# Designing a minibinder against an Agaricineae Ig-like domain-containing protein

Target sequence: MAGVANLFIRMRRLEESTVGKQDHTVISSGEPRTQPGVKEGCNTRDQVSVEWIDNFTCVGGVNVATLLRASRTALLERVFTLGANALLNEQWECTISGPKPVHNGAYKVQVRYLADATHSTAADPHKPVALDQAKGVPGLMTITKRGGY

Starting binder sequence: EPRYFIPFEGNRLTFFEFRGDDDDDPEPVLRLSVDIRSEEDLERFVRILFRLAETIGRRNPKFRRAFRRFLRFLKKHGFDLDDFDFDDFLDDDQ

Predicted starting complex, target first:
Amino acid sequence: MAGVANLFIRMRRLEESTVGKQDHTVISSGEPRTQPGVKEGCNTRDQVSVEWIDNFTCVGGVNVATLLRASRTALLERVFTLGANALLNEQWECTISGPKPVHNGAYKVQVRYLADATHSTAADPHKPVALDQAKGVPGLMTITKRGGY
Amino acid sequence: EPRYFIPFEGNRLTFFEFRGDDDDDPEPVLRLSVDIRSEEDLERFVRILFRLAETIGRRNPKFRRAFRRFLRFLKKHGFDLDDFDFDDFLDDDQ
Repeated sequence: MAGVANLFIRMRRLEESTVGKQDHTVISSGEPRTQPGVKEGCNTRDQVSVEWIDNFTCVGGVNVATLLRASRTALLERVFTLGANALLNEQWECTISGPKPVHNGAYKVQVRYLADATHSTAADPHKPVALDQAKGVPGLMTITKRGGY
Repeated sequence: EPRYFIPFEGNRLTFFEFRGDDDDDPEPVLRLSVDIRSEEDLERFVRILFRLAETIGRRNPKFRRAFRRFLRFLKKHGFDLDDFDFDDFLDDDQ
């Protein structure tokens, strides 16, 4: 059955095309970071490496911090169903493409949010790491689409 | 409709979830990975898949197909899965 292998090839192709193009801006958090108190509260050694990939269509501007907050919330909600309540070694990458006339002047924005999901007695800070790196495109952002449609 | 893929590369097992408007160009949404250095790590990954099944729906046909393929792969390579209740996933119910 080649359908599964074809999906894997498509995944690899998508990642390569994003990296290899010069018509986009890439913004990243840099080195993995763990927010204060979270690691000290960990009560398990079990971790799962996770990545949440969010695709947005934006007009007016791109507020990367707002998109990161939305993506981190989605990641945390998903890992909560797996028995995790905490994120370690957080990092993110945001790729902004556009604006292009074929997209009605919209920006296409991909957020990749990575972490090691685990369980901790510490309260989650509800804040992405490295927000000082979250530079976007000036303007009043309106998100017109979220997801892969 | 979401699609699922569970590849094994090197010593790492990964669960992918894809979504999209076009069946030919699905977009990845979620990646979960565990490095497999022992049978304990493999059992942990299988437990993660069971928790995902409860969120996605144990009767979701796309997830069942991906998970069933993965379980058959493990059985062919001699892994003992008797500690897990796979009856819901190994039925011929499509």

Nothing here is measured in a laboratory: structures and outcomes alike are computed predictions.

## The first helix and the loops

The first candidate carries R51N, and with it the binder's predicted hold on the target loosens sharply. In the starting design, R51 sits in the binder's first helix and rests against target L82. Arginine's long carbon stem can cover a leucine in a way that short, polar asparagine cannot. That may explain the loss, but the variant has no reliably modelled pose to inspect.

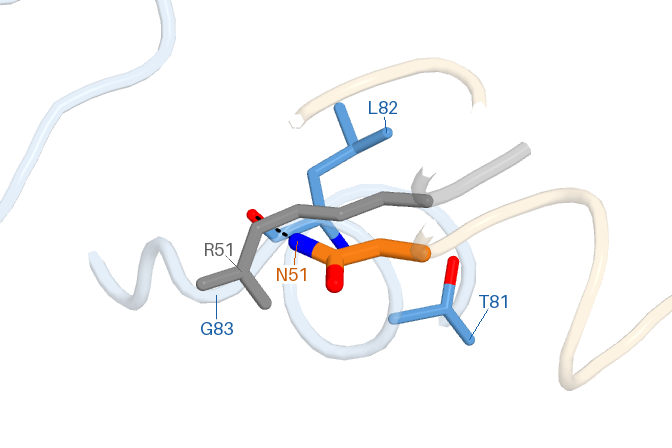
R51N beside target T81, L82 and G83, with the old side chain gray, the new one orange and target residues blue. The close-ups each come from a single predicted structure, whose polar contacts are dashed; the description keeps to bonds found in a majority of the models.

If D21F/D24L is introduced into the starting binder, binding is expected to weaken greatly. Both mutations make an acidic loop greasier. Binder D21 forms a salt bridge with target K145 and leans on target Y149, while binder D24 hydrogen-bonds to the backbone of target R10. The new side chains can supply neither charge nor hydrogen bonds, and no dependable complex emerges.

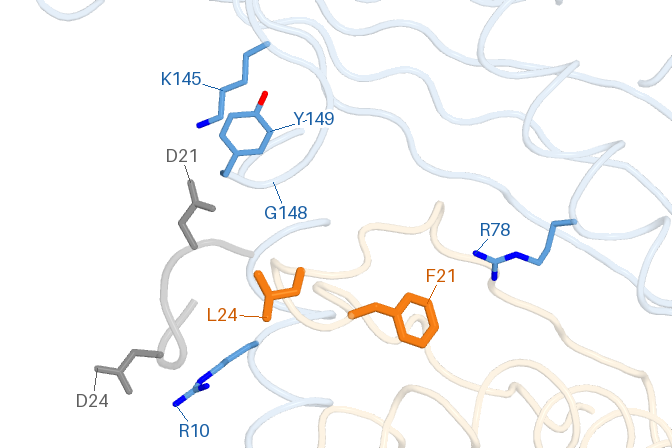
D21F/D24L laid onto the earlier pose, near target R10, K145 and Y149.

The P7M/E27H/R51S variant is predicted to be a far worse binder than the starting design. It disturbs separate patches: binder P7 lies against target F8, binder E27 hydrogen-bonds to target N55 and touches G148, and binder R51 covers target L82. The variant's placement is uncertain, and no single mutation can be blamed.

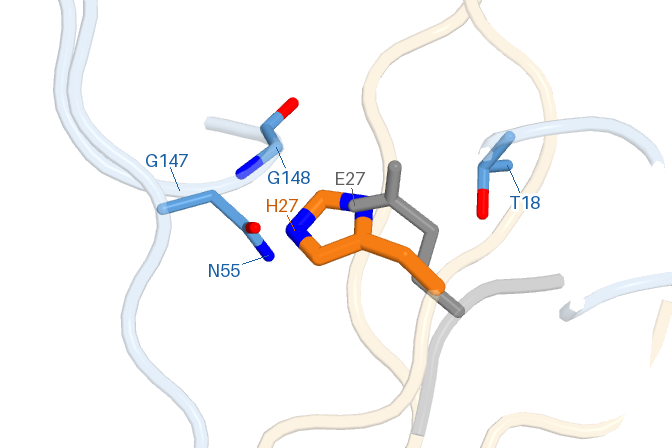
E27H with target T18, N55, G147 and G148.

## The strands and their neighbouring loops

Grafting F5R/V34G onto the starting design loosens its modelled grip. F5, in the binder's first strand, meets target V4, and V34, in its third, meets target V48. Neither replacement keeps a steady contact, as might be expected when hydrophobic groups give way to a charge or to no side chain at all. The pose shifts: binder E27 finds a hydrogen bond to target Q110, but those to target R10, Q47 and T81 disappear.

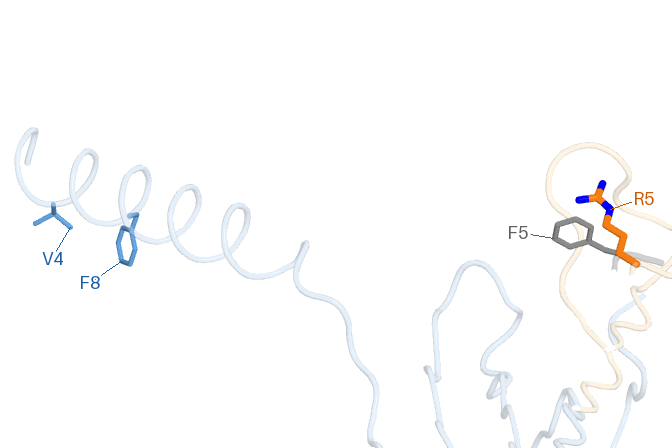
F5R with target V4 and F8.

With E17D, the predicted hold becomes much looser. E17, in the binder's second strand, forms a salt bridge with target R78. Aspartate keeps the charge but is one methylene shorter, so reach probably matters here, although there is no trustworthy pose to confirm it.

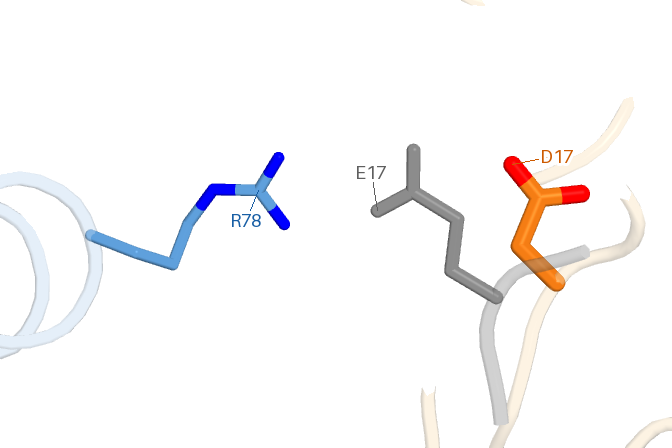
E17D laid onto the earlier pose, beside target R78.

If D21S/L30F/R31F goes into the starting binder, predicted binding falls steeply, leaving no well-defined complex. In the binder's third strand, L30 touches target W52 and R78. Binder R31 forms salt bridges with target E15 and E51 and pairs with the backbone of E51, though it also lies near the like charge of target R112. Phenylalanine cannot keep those bridges, nor can serine keep that of binder D21 to target K145. Lost charge pairing is a plausible cause, but the effects are entangled.

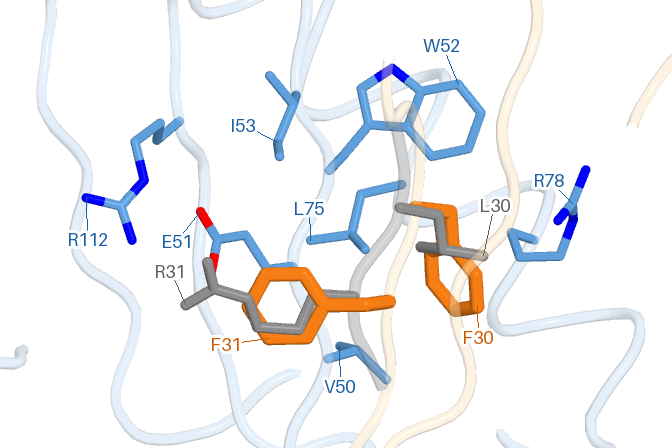
R31F and L30F with target V50, E51, W52, L75, R78 and R112.

The D21W/R69W variant is computed to bind far worse than the starting design. Binder R69, in the second helix, has no lasting contact with the target, whereas binder D21 again gives up the charge that pairs with target K145. The loop mutation is the more obvious suspect, but without a credible pose an effect through the binder's own fold remains possible.

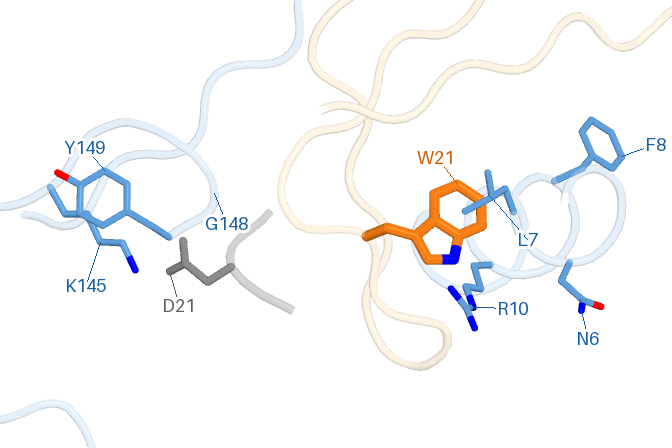
D21W laid onto the earlier pose, near target R10, K145 and Y149.

Adding E9R/V34A to the starting design greatly weakens its predicted grip, and the binding geometry is left unresolved. Binder loop residue E9 lies on target F8 and pairs with target R12, so arginine could turn attraction into repulsion. Alanine at binder position 34 also offers less surface to target V48.

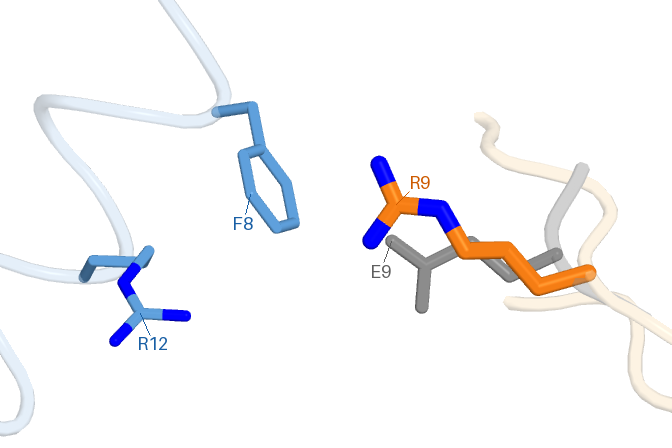
E9R with target F8 and R12.

With L30F alone, the predicted hold tightens, and this becomes the best design so far. Where leucine touches target W52 and R78, phenylalanine also reaches target V50 and L75. The larger ring appears to fill a hydrophobic space between the target's strand and helix. That seems to outweigh the loss of hydrogen bonds from binder D24 and T55, and of the contact between binder I48 and target L82. The same mutation is part of D21S/L30F/R31F, showing how a poor combination can conceal a useful change.

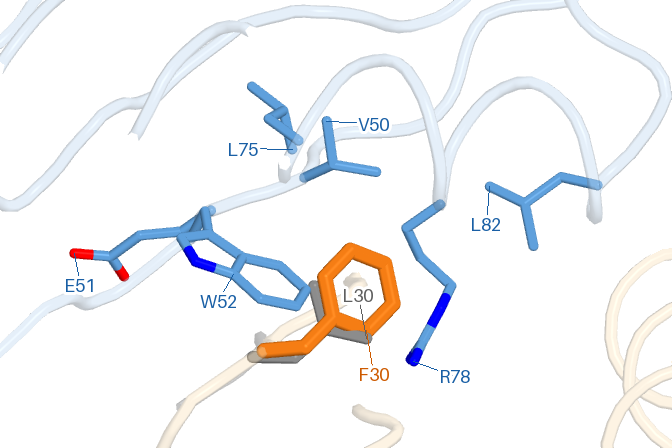
L30F among target V50, W52, L75, R78 and L82.

## The first helix and the third strand

If R51N/L52F is introduced into the L30F design, binding is expected to weaken. Binder N51 keeps the hydrogen bond that arginine now makes to the backbone of target L82, but loses the packing against L82 and G83. Binder F52 retains leucine's contact with target L82 and adds R78, while binder F30, I48 and I56 also gain contacts. More contacts evidently need not mean a better design. The earlier R51N result points toward the missing arginine as the cause.

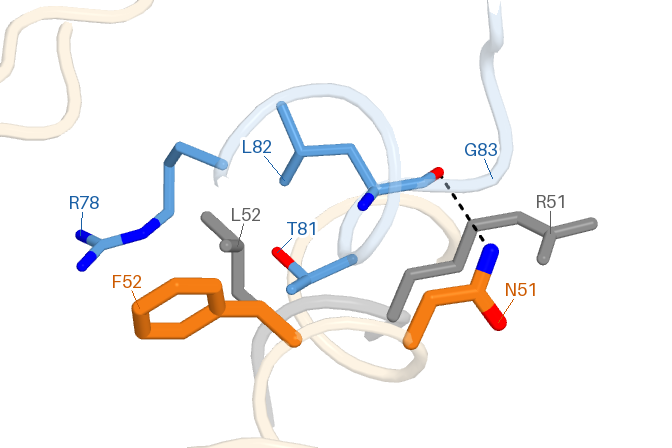
R51N/L52F with target R78, T81, L82 and G83.

The V29L/R44F/L52F variant is predicted to be a better binder than the L30F design, and all three mutations are carried forward. Binder L29 preserves the backbone hydrogen bond to target I53 and adds contact with target W52. In the first helix, binder F44 trades a hydrogen bond to the backbone of target Q47 for packing that extends from target D46 across Q47 and V48. Binder F52 stays on target L82. Elsewhere, binder R19 leaves the like charge of target R78 and bonds to the backbone of target I53, and target L82 meets binder F30 in place of L32. Broader hydrophobic coverage probably helps, though the credit belongs to the set.

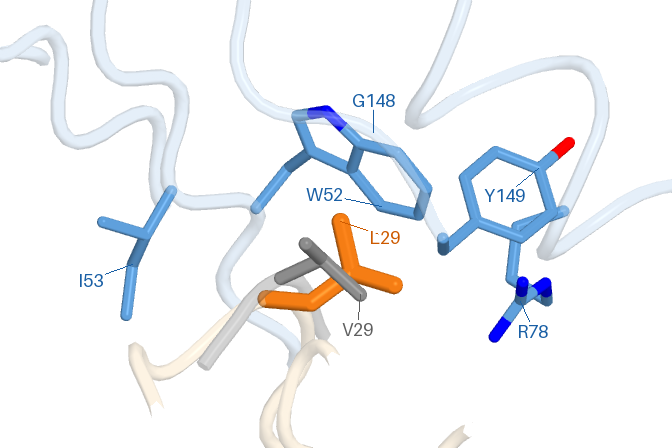
V29L with target W52, I53 and R78.

Grafting the reversal F30L onto this new best design loosens its modelled grip severely. Leucine still touches target W52 and R78 but lets go of V50, L75 and L82. Binder F44 also loses target V48, and binder R19 its hydrogen bond, and new contacts from binder F18 and E27 do not compensate. Single mutations in both directions now favor phenylalanine.

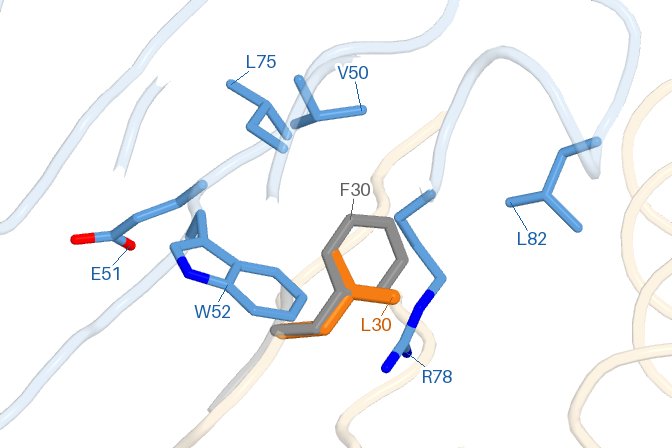
F30L among target V50, W52, L75, R78 and L82.

## The acidic loop and the hydrophobic face

With E17D/D21E, the predicted hold is far looser than in the best design so far, and the binder has no reliable placement. Both charges are conserved. Binder D21 by now only grazes target G148, while binder E17 still pairs with target R78. Given the result for E17D alone, the shortened side chain is the likelier cause.

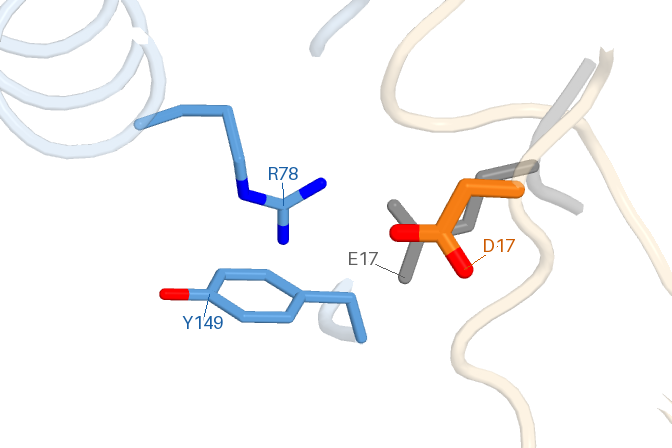
E17D laid onto the earlier pose, with target R78 and Y149.

If D25E/L29I/I56L is introduced instead, binding is expected to weaken greatly. Binder I29 keeps the backbone bond to target I53 but loses target W52, perhaps because isoleucine, like the original valine, branches close to the backbone. Binder E25 loses a faint contact with target L14, and binder L56 touches target R78 and T81 just as isoleucine does. Binder R19 loses its hydrogen bond while E27 and T55 gain others. These modest changes do not fully explain so large a drop.

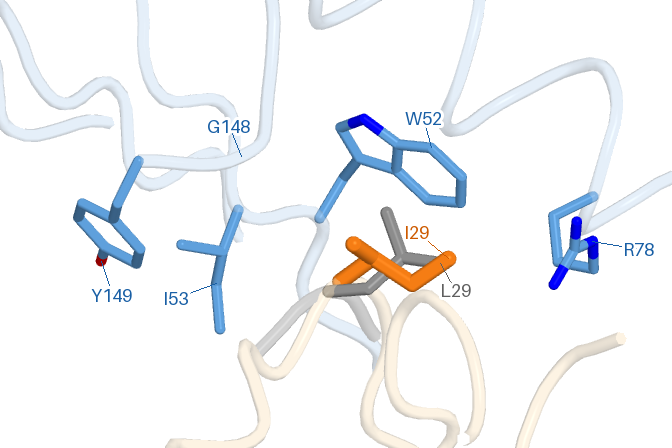
L29I with target W52, I53 and R78.

The D25S/I48M variant is computed to bind better than the best design so far, and replaces it. In the loop, binder S25 exchanges aspartate's glancing contact with target L14 for a hydrogen bond to target N55. In the first helix, binder M48 spans target V48 and L82, where isoleucine reaches only V48, a gain that suits methionine's length and flexibility. The pose also shifts, so either mutation or the rearrangement could be responsible.

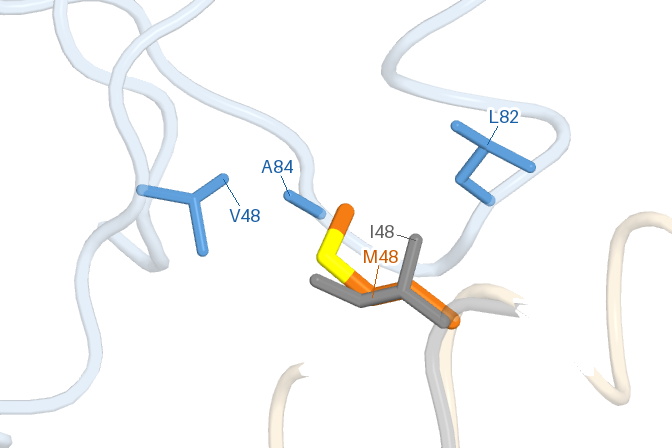
I48M with target V48, L82 and A84, the old binder laid onto the new pose.

Grafting N11K/L32M/S38E onto that design leaves its predicted grip about the same, and the mutations are not kept. Binder loop positions 11 and 38 make no persistent target contact before or after. In the third strand, binder M32 covers target V48 and V50 as leucine does, suggesting that either flexible hydrophobic side chain serves, although binder V34 loses touch with target V48.

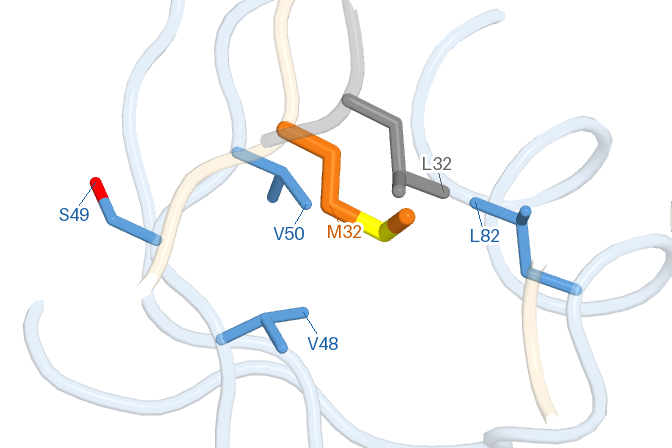
L32M with target V48, S49, V50 and L82.

## The whole interface

The best design overall carries D25S/V29L/L30F/R44F/I48M/L52F and is predicted to bind far better than the start, with a confidently modelled interface.

Final binder sequence: EPRYFIPFEGNRLTFFEFRGDDDDSPEPLFRLSVDIRSEEDLEFFVRMLFRFAETIGRRNPKFRRAFRRFLRFLKKHGFDLDDFDFDDFLDDDQ

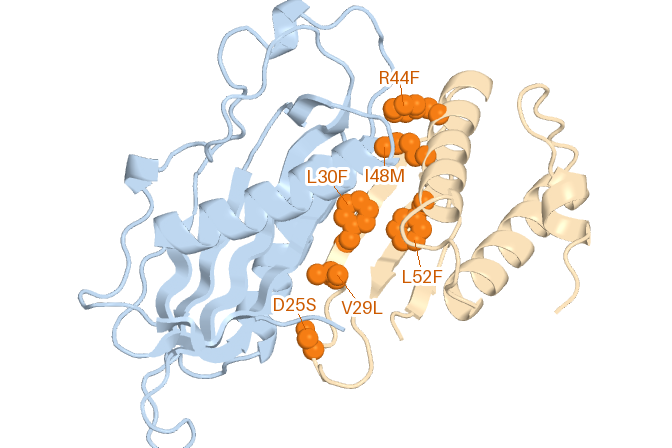
The final complex, with the target pale blue, the binder pale orange and side chains that differ from the start as orange spheres.

The predictions favor a binder whose third strand pairs, through the backbones of L29, R31 and S33, with target I53, E51 and S49, and whose hydrophobic side chains cover the adjoining surface. The clearest preference is for phenylalanine at binder position 30, between target V50, W52 and the helix bearing L75, R78 and L82. Binder L29, F44, M48 and F52 extend that cover, and a small hydrogen-bonding serine at 25 meets target N55, though these are supported only in combinations.

Around this core, the predictions favor a full-length glutamate at binder position 17 for target R78, and a long arginine at 51 against target L82. They disfavor shortening either one or returning position 30 to leucine. On the weaker evidence of combined mutations, they also disfavor shrinking binder V34, placing isoleucine at 29, reversing the charge of E9, or replacing the charges at 21, 24 and 31 with bulky hydrophobic groups.